A binder for this site on thiamin biosynthesis protein S from Florideophyceae must cover an exposed patch rich in isoleucine while accommodating the acidic side chains and backbone polar groups around it. Burying nonpolar surface is generally favorable, but stripping water from a polar group is costly unless it gains another partner.

Target sequence: MLNLKQEYYVTVFVNGKPFNCLNSMSIKDLLLYLDFDLDLIIVEYNNEIINLSSFDIFSLNMNDSIEVITIVGGG

The starting design is a helical minibinder of 91 residues: MSLREYILRLLRIIKSIAEKLIKNPKDEEWKEILKQLYKLVEVAIEKVKKDNDAEEEALKSIRQFIRLLKKYFEALAKKKESGEEEEEEEQ

Folding the sequences together gives this model.
């Protein structure tokens, strides 16, 4: 039973746009994959504002809503 | 006044509010969030000053900054309601 935790995909929404992510990804992993600058964002996870220290803690779940407040048009 | 100047005025007001809240924080968890808001507002001001086409996206950002401030004050109100803090004149 030693590796019974299986990886599977969940759909999460980042600023309303759907992304398929492995359940093993953290919020931090997803935001870095999407090229957000973690020093210049504010994140609302399921309607609750979370600090940068929490980005590694939360696992992604199906239909999670992530709103990233940043300056659009990041060059 | 032009839309650009109006946007800059709103951003400067939000910046001032964030700065004051950071200096006298009523919630330590929110202090770091308010510092991030201050940074984002500074970036937004510079972008609007340098890019004539940034106005629509700046307005979108302003709406989010205001929503964030509203969430902060709502969080403070919930904390005050459950904590029953006394002896402060609210204005």
């Amino acid at each position: 039973m030693l590796n019974l935790k299986q990886e599977y995909y969940v759909t999460v929404f980042v600023n309303g746009k759907p992304f398929n992510c492995l359940n093993s990804m953290s919020i931090k992993d997803l935001l870095l994959y999407l090229d957000f600058d973690l020093d210049l964002i504010i994140v609302e996870y399921n309607n609750e504002i979370i600090n940068l220290s929490s980005f590694d803690i939360f696992s992604l779940n199906m239909n999670d809503s992530i709103e990233v407040i940043t300056i659009v048009g990041g060059g | 006044m032009s839309l650009r100047e109006y946007i800059l005025r709103l951003l400067r007001i939000i910046k001032s509010i964030a700065e004051k809240l950071i200096k006298n924080p009523k919630d330590e968890e929110w202090k770091e969030i308010l510092k991030q808001l201050y940074k984002l507002v500074e970036v937004a001001i510079e972008k609007v000053k340098k890019d004539n086409d940034a106005e629509e996206e700046a307005l979108k950002s302003i709406r989010q900054f205001i929503r964030l401030l509203k969430k902060y004050f709502e969080a403070l109100a919930k904390k005050k309601e459950s904590g029953e803090e006394e002896e402060e004149e609210e204005q």

All structures and binding outcomes here are computational estimates, and none has been measured. Each variant is compared with the parent, the best design up to that point, and every mutation is in the binder.

## Variant 1: S61T

Ser61, in helix 3, grazes the target's Thr70, Ile71 and Val72. Replacing it with threonine is expected to reduce affinity, so serine stays. The variant cannot be placed reliably, and the parent's faint contacts do not explain the loss.

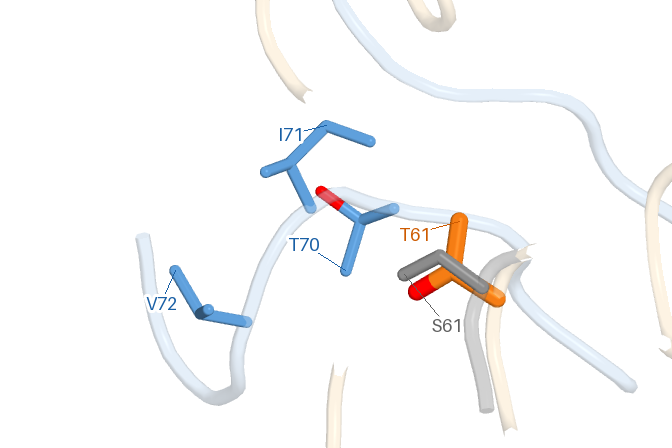
S61T beside target Thr70, Ile71 and Val72, with the old side chain gray, the new one orange and target residues blue. The close-ups each come from a single predicted structure, whose polar contacts are dashed; a bond that most other predictions lack is treated as absent in the text.

## Variant 2: A44L

Ala44, in helix 2, hardly reaches the target's Ile71. The leucine variant outperforms in silico and becomes the parent. Leu44 rests against Ile71, probably filling space that a methyl group leaves open, although binder Glu29 loses a backbone hydrogen bond with target Asn51.

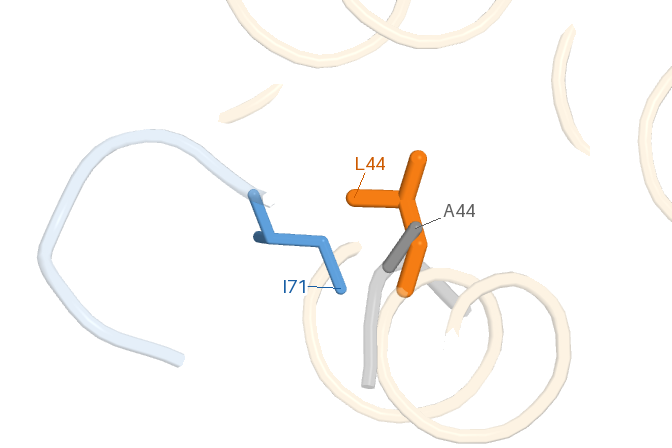
A44L and target Ile71.

## Variant 3: K47H

Lys47, in helix 2, donates a hydrogen bond to the backbone of target Val72. Histidine here is predicted to be highly damaging and is rejected. No dependable complex emerges; the shorter, stiffer side chain may be unable to reach that backbone.

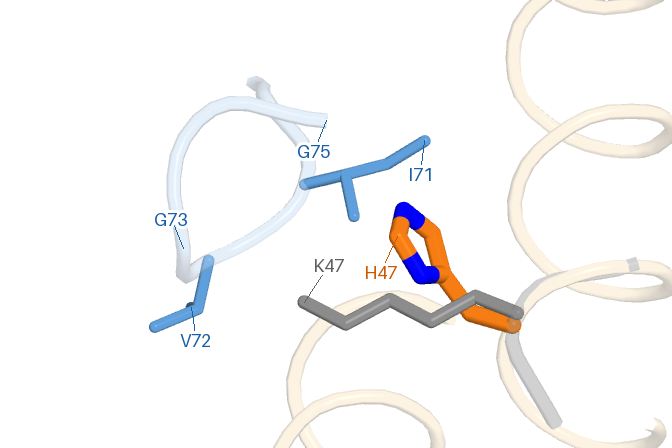
K47H, overlaid on the parent's pose, with target Ile71, Val72 and Gly73.

## Variant 4: L68M

Leu68, in helix 3, lies against target Ile42 and Ile49. With methionine, the design underperforms in silico, and leucine is kept. The binding geometry becomes uncertain. Since both residues are nonpolar, methionine's longer, more flexible shape may be responsible.

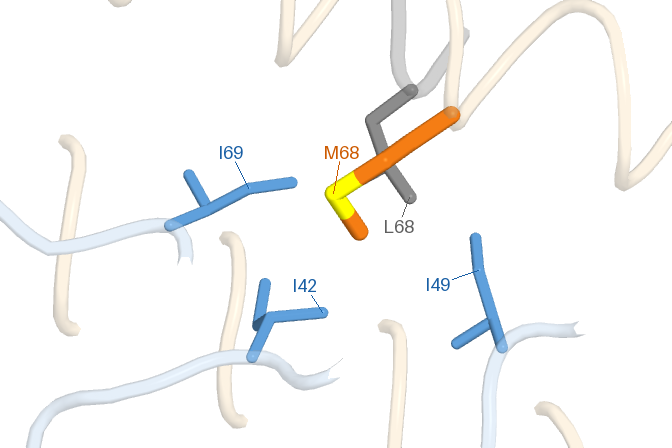
L68M among target Ile42, Ile49 and Ile69.

## Variant 5: L37A, L40F, E57Q, R67K

In the binder, Leu37 brushes target Ile42, while Leu40 meets target Leu40, Ile42 and Ile71. Glu57 touches target Val72, and Arg67 forms a salt bridge with target Glu44. The combination is expected to reduce affinity sharply and is discarded. Without a trustworthy structure or separate tests, no single mutation can be blamed.

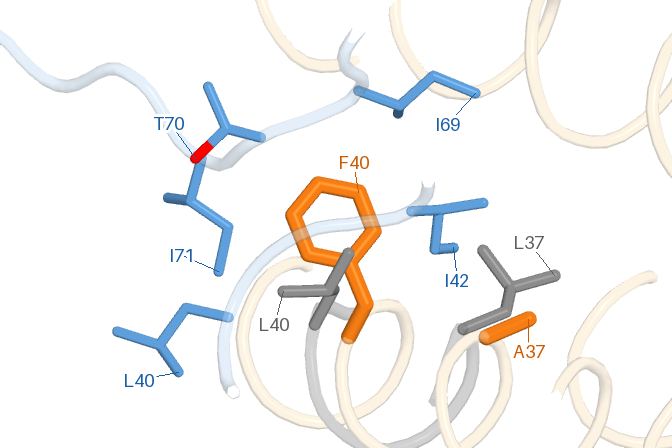
L40F and L37A with target Leu40, Ile42, Ile69 and Ile71.

## Variant 6: F65V

Phe65, in helix 3, covers the target's Ile69. Valine is predicted to be deleterious, leaving the parent in place. The new contacts are unresolved, but a small branched side chain plausibly covers less of Ile69 than the ring does.

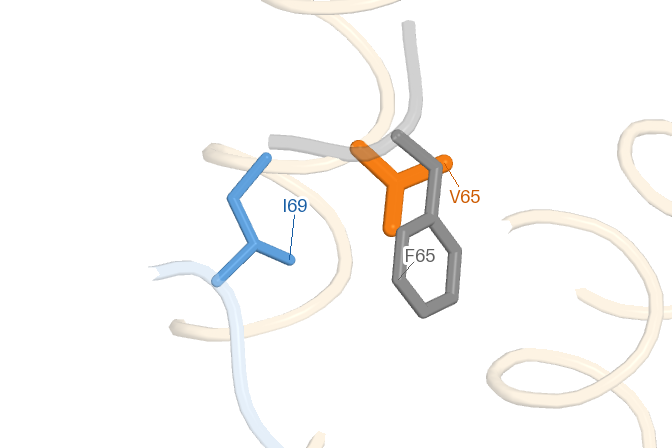
F65V and target Ile69.

## Variant 7: F65I

Isoleucine now replaces the same ring over target Ile69. This variant underperforms badly in silico and is dropped, again without a reliable placement. Both replacements branch at the beta carbon, which helices tend to disfavor, and both lack a flat aromatic face. Why isoleucine fares worse is unclear.

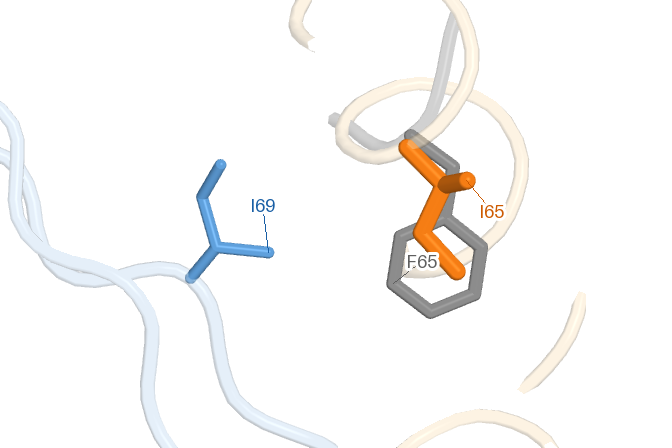
F65I and target Ile69.

## Variant 8: Q36F, E57F, S61L, F65N

In this parent, Gln36 contacts target Ile42 and hydrogen-bonds to the backbone of target Asp39, while Ser61 bonds to that of target Thr70. Glu57 and Phe65 touch target Val72 and Ile69, respectively. The set is predicted to be severely damaging and is not retained. No credible arrangement is found. Losing Phe65 may contribute, as the single mutations there suggest.

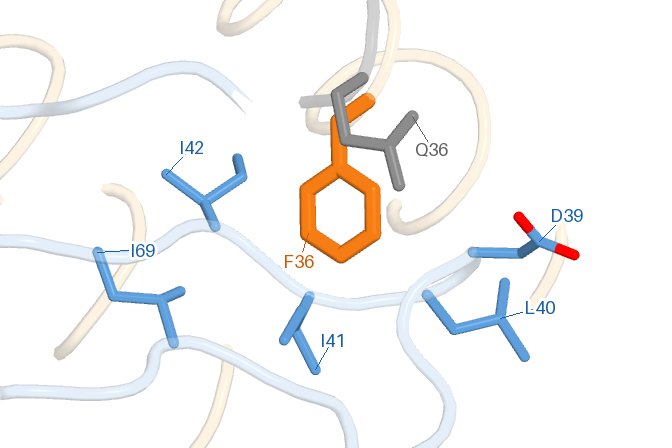
Q36F, superimposed on the parent's pose, with target Asp39, Leu40, Ile41 and Ile42.

## Variant 9: E29K

Glu29, in helix 2, makes only glancing contact with target Asn51. Reversing its charge is expected to enhance affinity, and this variant becomes the parent. Lys29 forms a salt bridge with target Glu48, hydrogen-bonds to the backbone of Ile49 and leans on Asn51. The gain probably comes from offering this acidic edge a complementary charge.

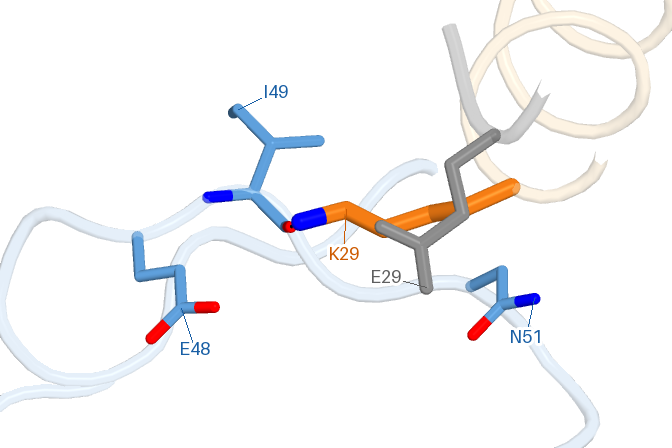
E29K with target Glu48, Ile49 and Asn51.

## Variant 10: L40Y, Q64M, R67Y, L68Y

Binder Leu40 and Leu68 flank target Ile42, Gln64 rests on target Ile69, and Arg67 pairs with target Glu44. Together, the mutations are predicted to be strongly deleterious, so the parent stands. The complex is poorly defined. Three tyrosines may crowd the interface, though their effects cannot be separated.

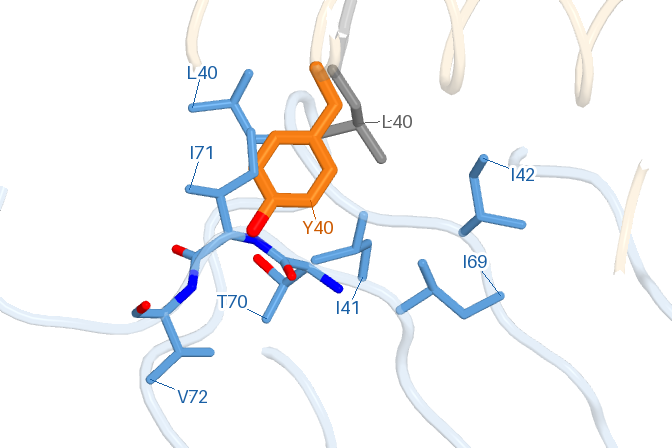
L40Y, laid onto the parent's pose, with target Leu40, Ile42, Ile69 and Ile71.

## Variant 11: K71G

Lys71, in helix 3, makes a salt bridge with target Glu44 and lies along target Ile49. A large drop in affinity is expected with glycine, which is not adopted. Although the resulting structure is uncertain, glycine can supply neither interaction and may also loosen the helix.

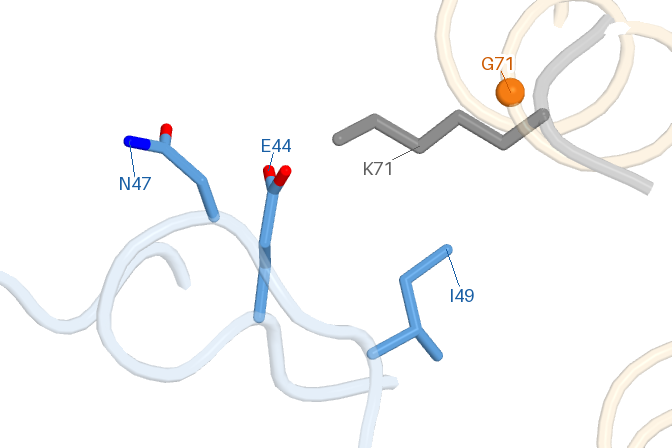
K71G near target Glu44, Asn47 and Ile49.

## Variant 12: L40I

The binder's Leu40, in helix 2, spans the target's Leu40, Ile42 and Ile71. Its isomer underperforms in silico, so leucine remains. Ile40 touches target Leu40, Ile41 and Ile42 but misses Ile71, and binder Lys29 no longer leans on target Asn51. Moving the branch toward the backbone apparently spoils the reach across the patch.

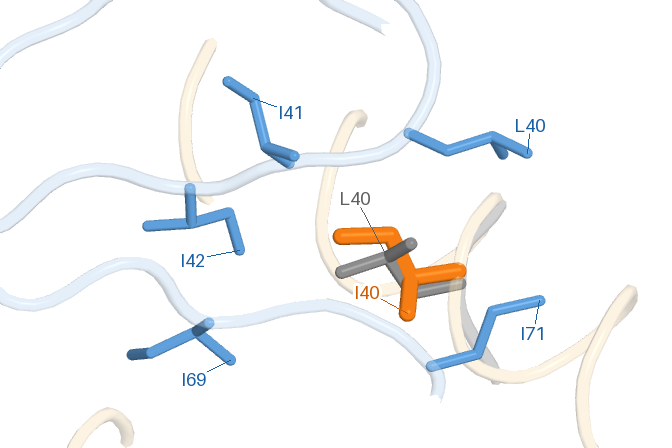
L40I with target Leu40, Ile41, Ile42 and Ile71.

## Variant 13: Q36V

Gln36, in helix 2, hydrogen-bonds to the backbone of target Asp39 and Ile41 and touches Ile42. Valine is predicted to be advantageous and is carried forward. Val36 nestles against target Leu40, Ile41 and Ile42, while binder Ile33 gains contact with target Ile42, and binder Leu40 with target Thr70. Closer nonpolar packing seems to outweigh the lost hydrogen bonds, including one from binder Lys39 to the backbone of target Asp39.

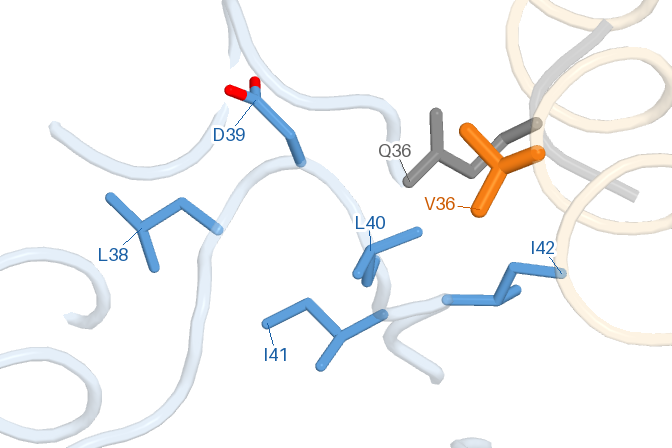
Q36V with target Asp39, Leu40, Ile41 and Ile42.

## Variant 14: V43M, A75F

Val43, in helix 2, touches target Ile71, whereas Ala75, in helix 3, has no persistent target contact. The pair is predicted to be beneficial and gives the next parent. Met43 reaches both Leu40 and Ile71 of the target, and Phe75 still makes no lasting contact. Methionine's reach is a plausible explanation, but neither mutation is tested alone.

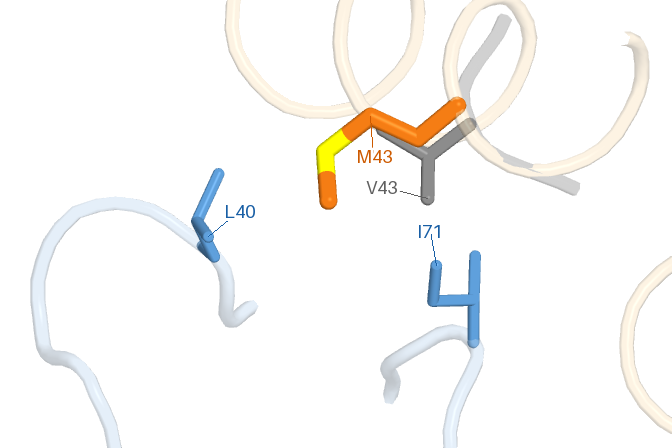
V43M with target Leu40 and Ile71.

## Variant 15: K39E, K47I, Q64R, L68N

Lys39 lies against target Leu40, and Lys47 only skims target Ile71 in this parent. Gln64 meets target Ile69, and Leu68 covers target Ile42 and Ile49. The variant underperforms by a wide margin in silico and is set aside. Its placement is unreliable; possible causes include a polar asparagine facing the isoleucines and extra negative charge near an acidic surface.

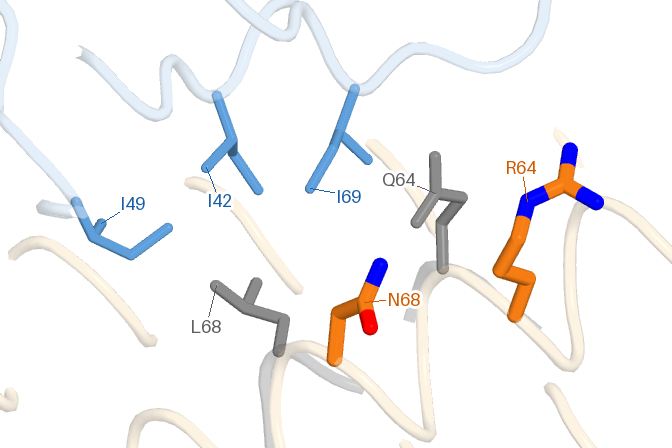
L68N and Q64R, overlaid on the parent's pose, with target Ile42, Ile49 and Ile69.

## Variant 16: I7V, S61T, L68V, E84I

Ile7, in helix 1, and Glu84, in a loop, have no consistent target contacts. Ser61 grazes target Thr70 and Ile71, and Leu68 rests on target Ile42 and Ile49. This combination is expected to enhance affinity, and all four mutations enter the parent. Val68 keeps only Ile42, which binder Leu37 now contacts in place of binder Ile33. Thr61 remains peripheral, and positions 7 and 84 still make no steady contact. These shifts do not clearly explain the gain, and because S61T alone is unfavorable in the starting design, context may matter.

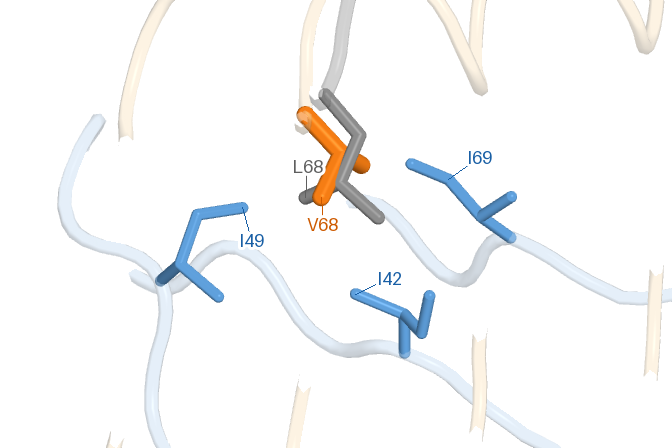
L68V among target Ile42, Ile49 and Ile69.

## Variant 17: I33F

Ile33, in helix 2, sits against target Ile49, Ile50 and Asn51. Phenylalanine is predicted to be very damaging and is rejected. The ring touches the same residues, and binder Lys71 gains packing against target Glu44. However, target Asn51 loses its contact with binder Lys29 and its hydrogen bond with binder Glu32, suggesting that the added bulk displaces neighboring side chains.

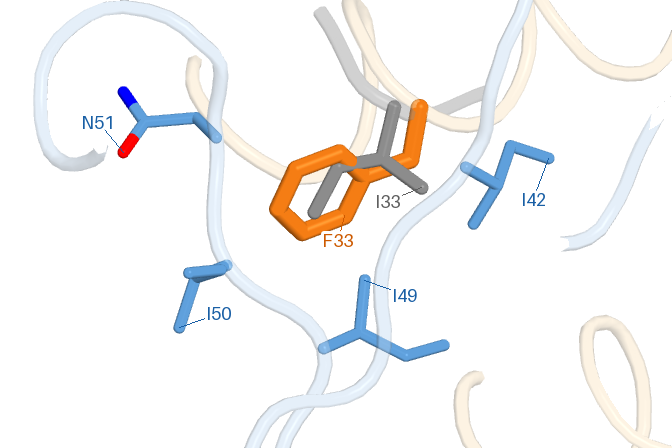
I33F with target Ile49, Ile50 and Asn51.

## Variant 18: M43R, R67Y

Met43 bridges target Leu40 and Ile71, and Arg67 pairs with target Glu44. The double mutation is predicted to be roughly neutral, and the parent is retained. Arg43 keeps only Leu40, while Tyr67 lies against Glu44 and hydrogen-bonds to it. Binder Val68 gains target Ile49 as binder Leu40 loses target Thr70, so gains and losses may cancel.

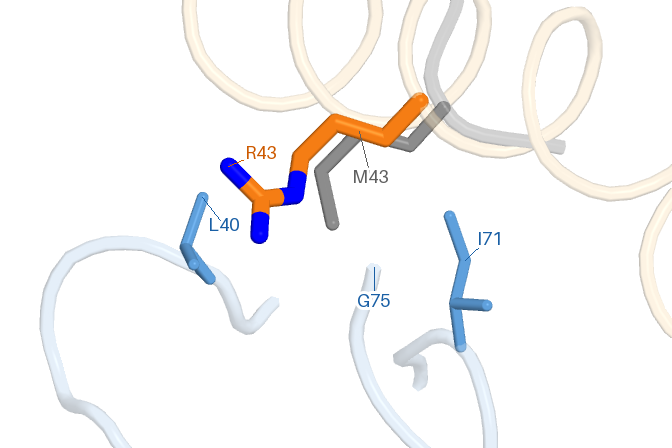
M43R with target Leu40 and Ile71.

## Variant 19: K29N, L40M, K47N, Q64Y

Lys29 engages target Glu48, Ile49 and Asn51, and Lys47 bonds to the backbone of target Val72. Binder Leu40 occupies the nonpolar center, and Gln64 touches target Ile69. The mutations are expected to reduce affinity greatly and are not kept. Asn29 hydrogen-bonds to Asn51 but forfeits the salt bridge, and Asn47 loses Val72. Met40 and Tyr64 both contact Ile69, and binder Thr61 bonds to the Val72 backbone, yet binder Leu44 and Phe65 lose their target contacts. These losses may collectively outweigh the additions.

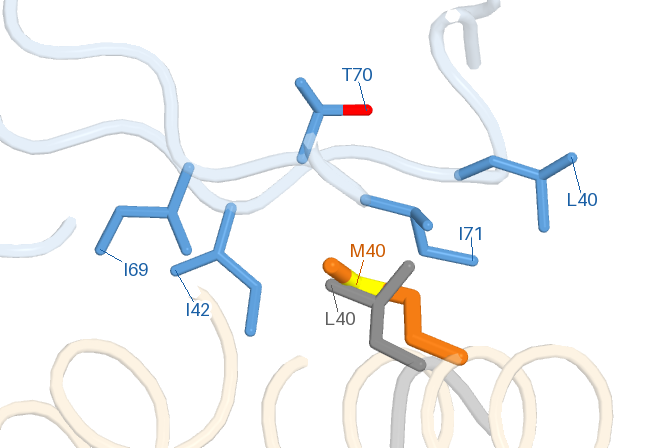
L40M with target Leu40, Ile42, Ile69, Thr70 and Ile71.

## What the target favors

Variant 16 is the best design overall, far outperforming the start in silico with a confidently modelled interface. It carries I7V, E29K, Q36V, V43M, A44L, S61T, L68V, A75F and E84I.

Final sequence: MSLREYVLRLLRIIKSIAEKLIKNPKDEKWKEILKVLYKLVEMLIEKVKKDNDAEEEALKTIRQFIRVLKKYFEFLAKKKESGIEEEEEEQ

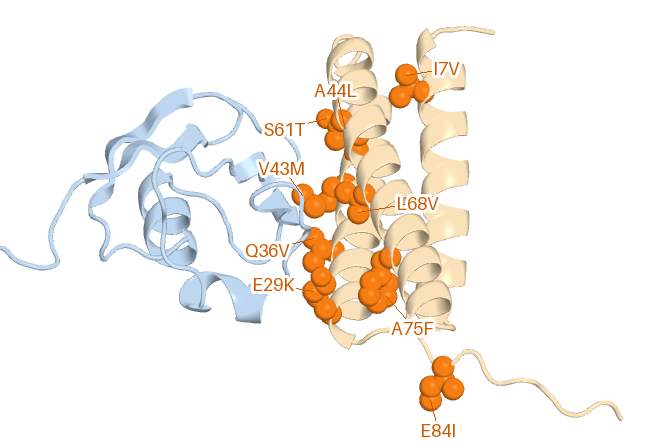
The final complex, with the target pale blue, the binder pale orange and side chains that differ from the start as orange spheres.

The predictions favor a closely fitted nonpolar face on helices 2 and 3. Binder Val36, Leu37, Leu40 and Val68 surround target Ile42, while Leu40, Met43 and Leu44 cover target Ile71. Phe65 suits target Ile69, and Trp30 and Ile33 cover target Ile49.

Around this core, the predictions favor long, positively charged binder side chains: Lys29 for target Glu48, Lys71 for target Glu44, and Lys47 for the target's Val72 backbone. Arg67 also pairs with Glu44, although tyrosine there appears tolerated alongside M43R.

Hydrophobicity alone is not enough. The computed results argue against phenylalanine at binder position 33, isoleucine at 40, valine or isoleucine at 65 and methionine at 68, and against exchanging Lys47 for histidine or Lys71 for glycine.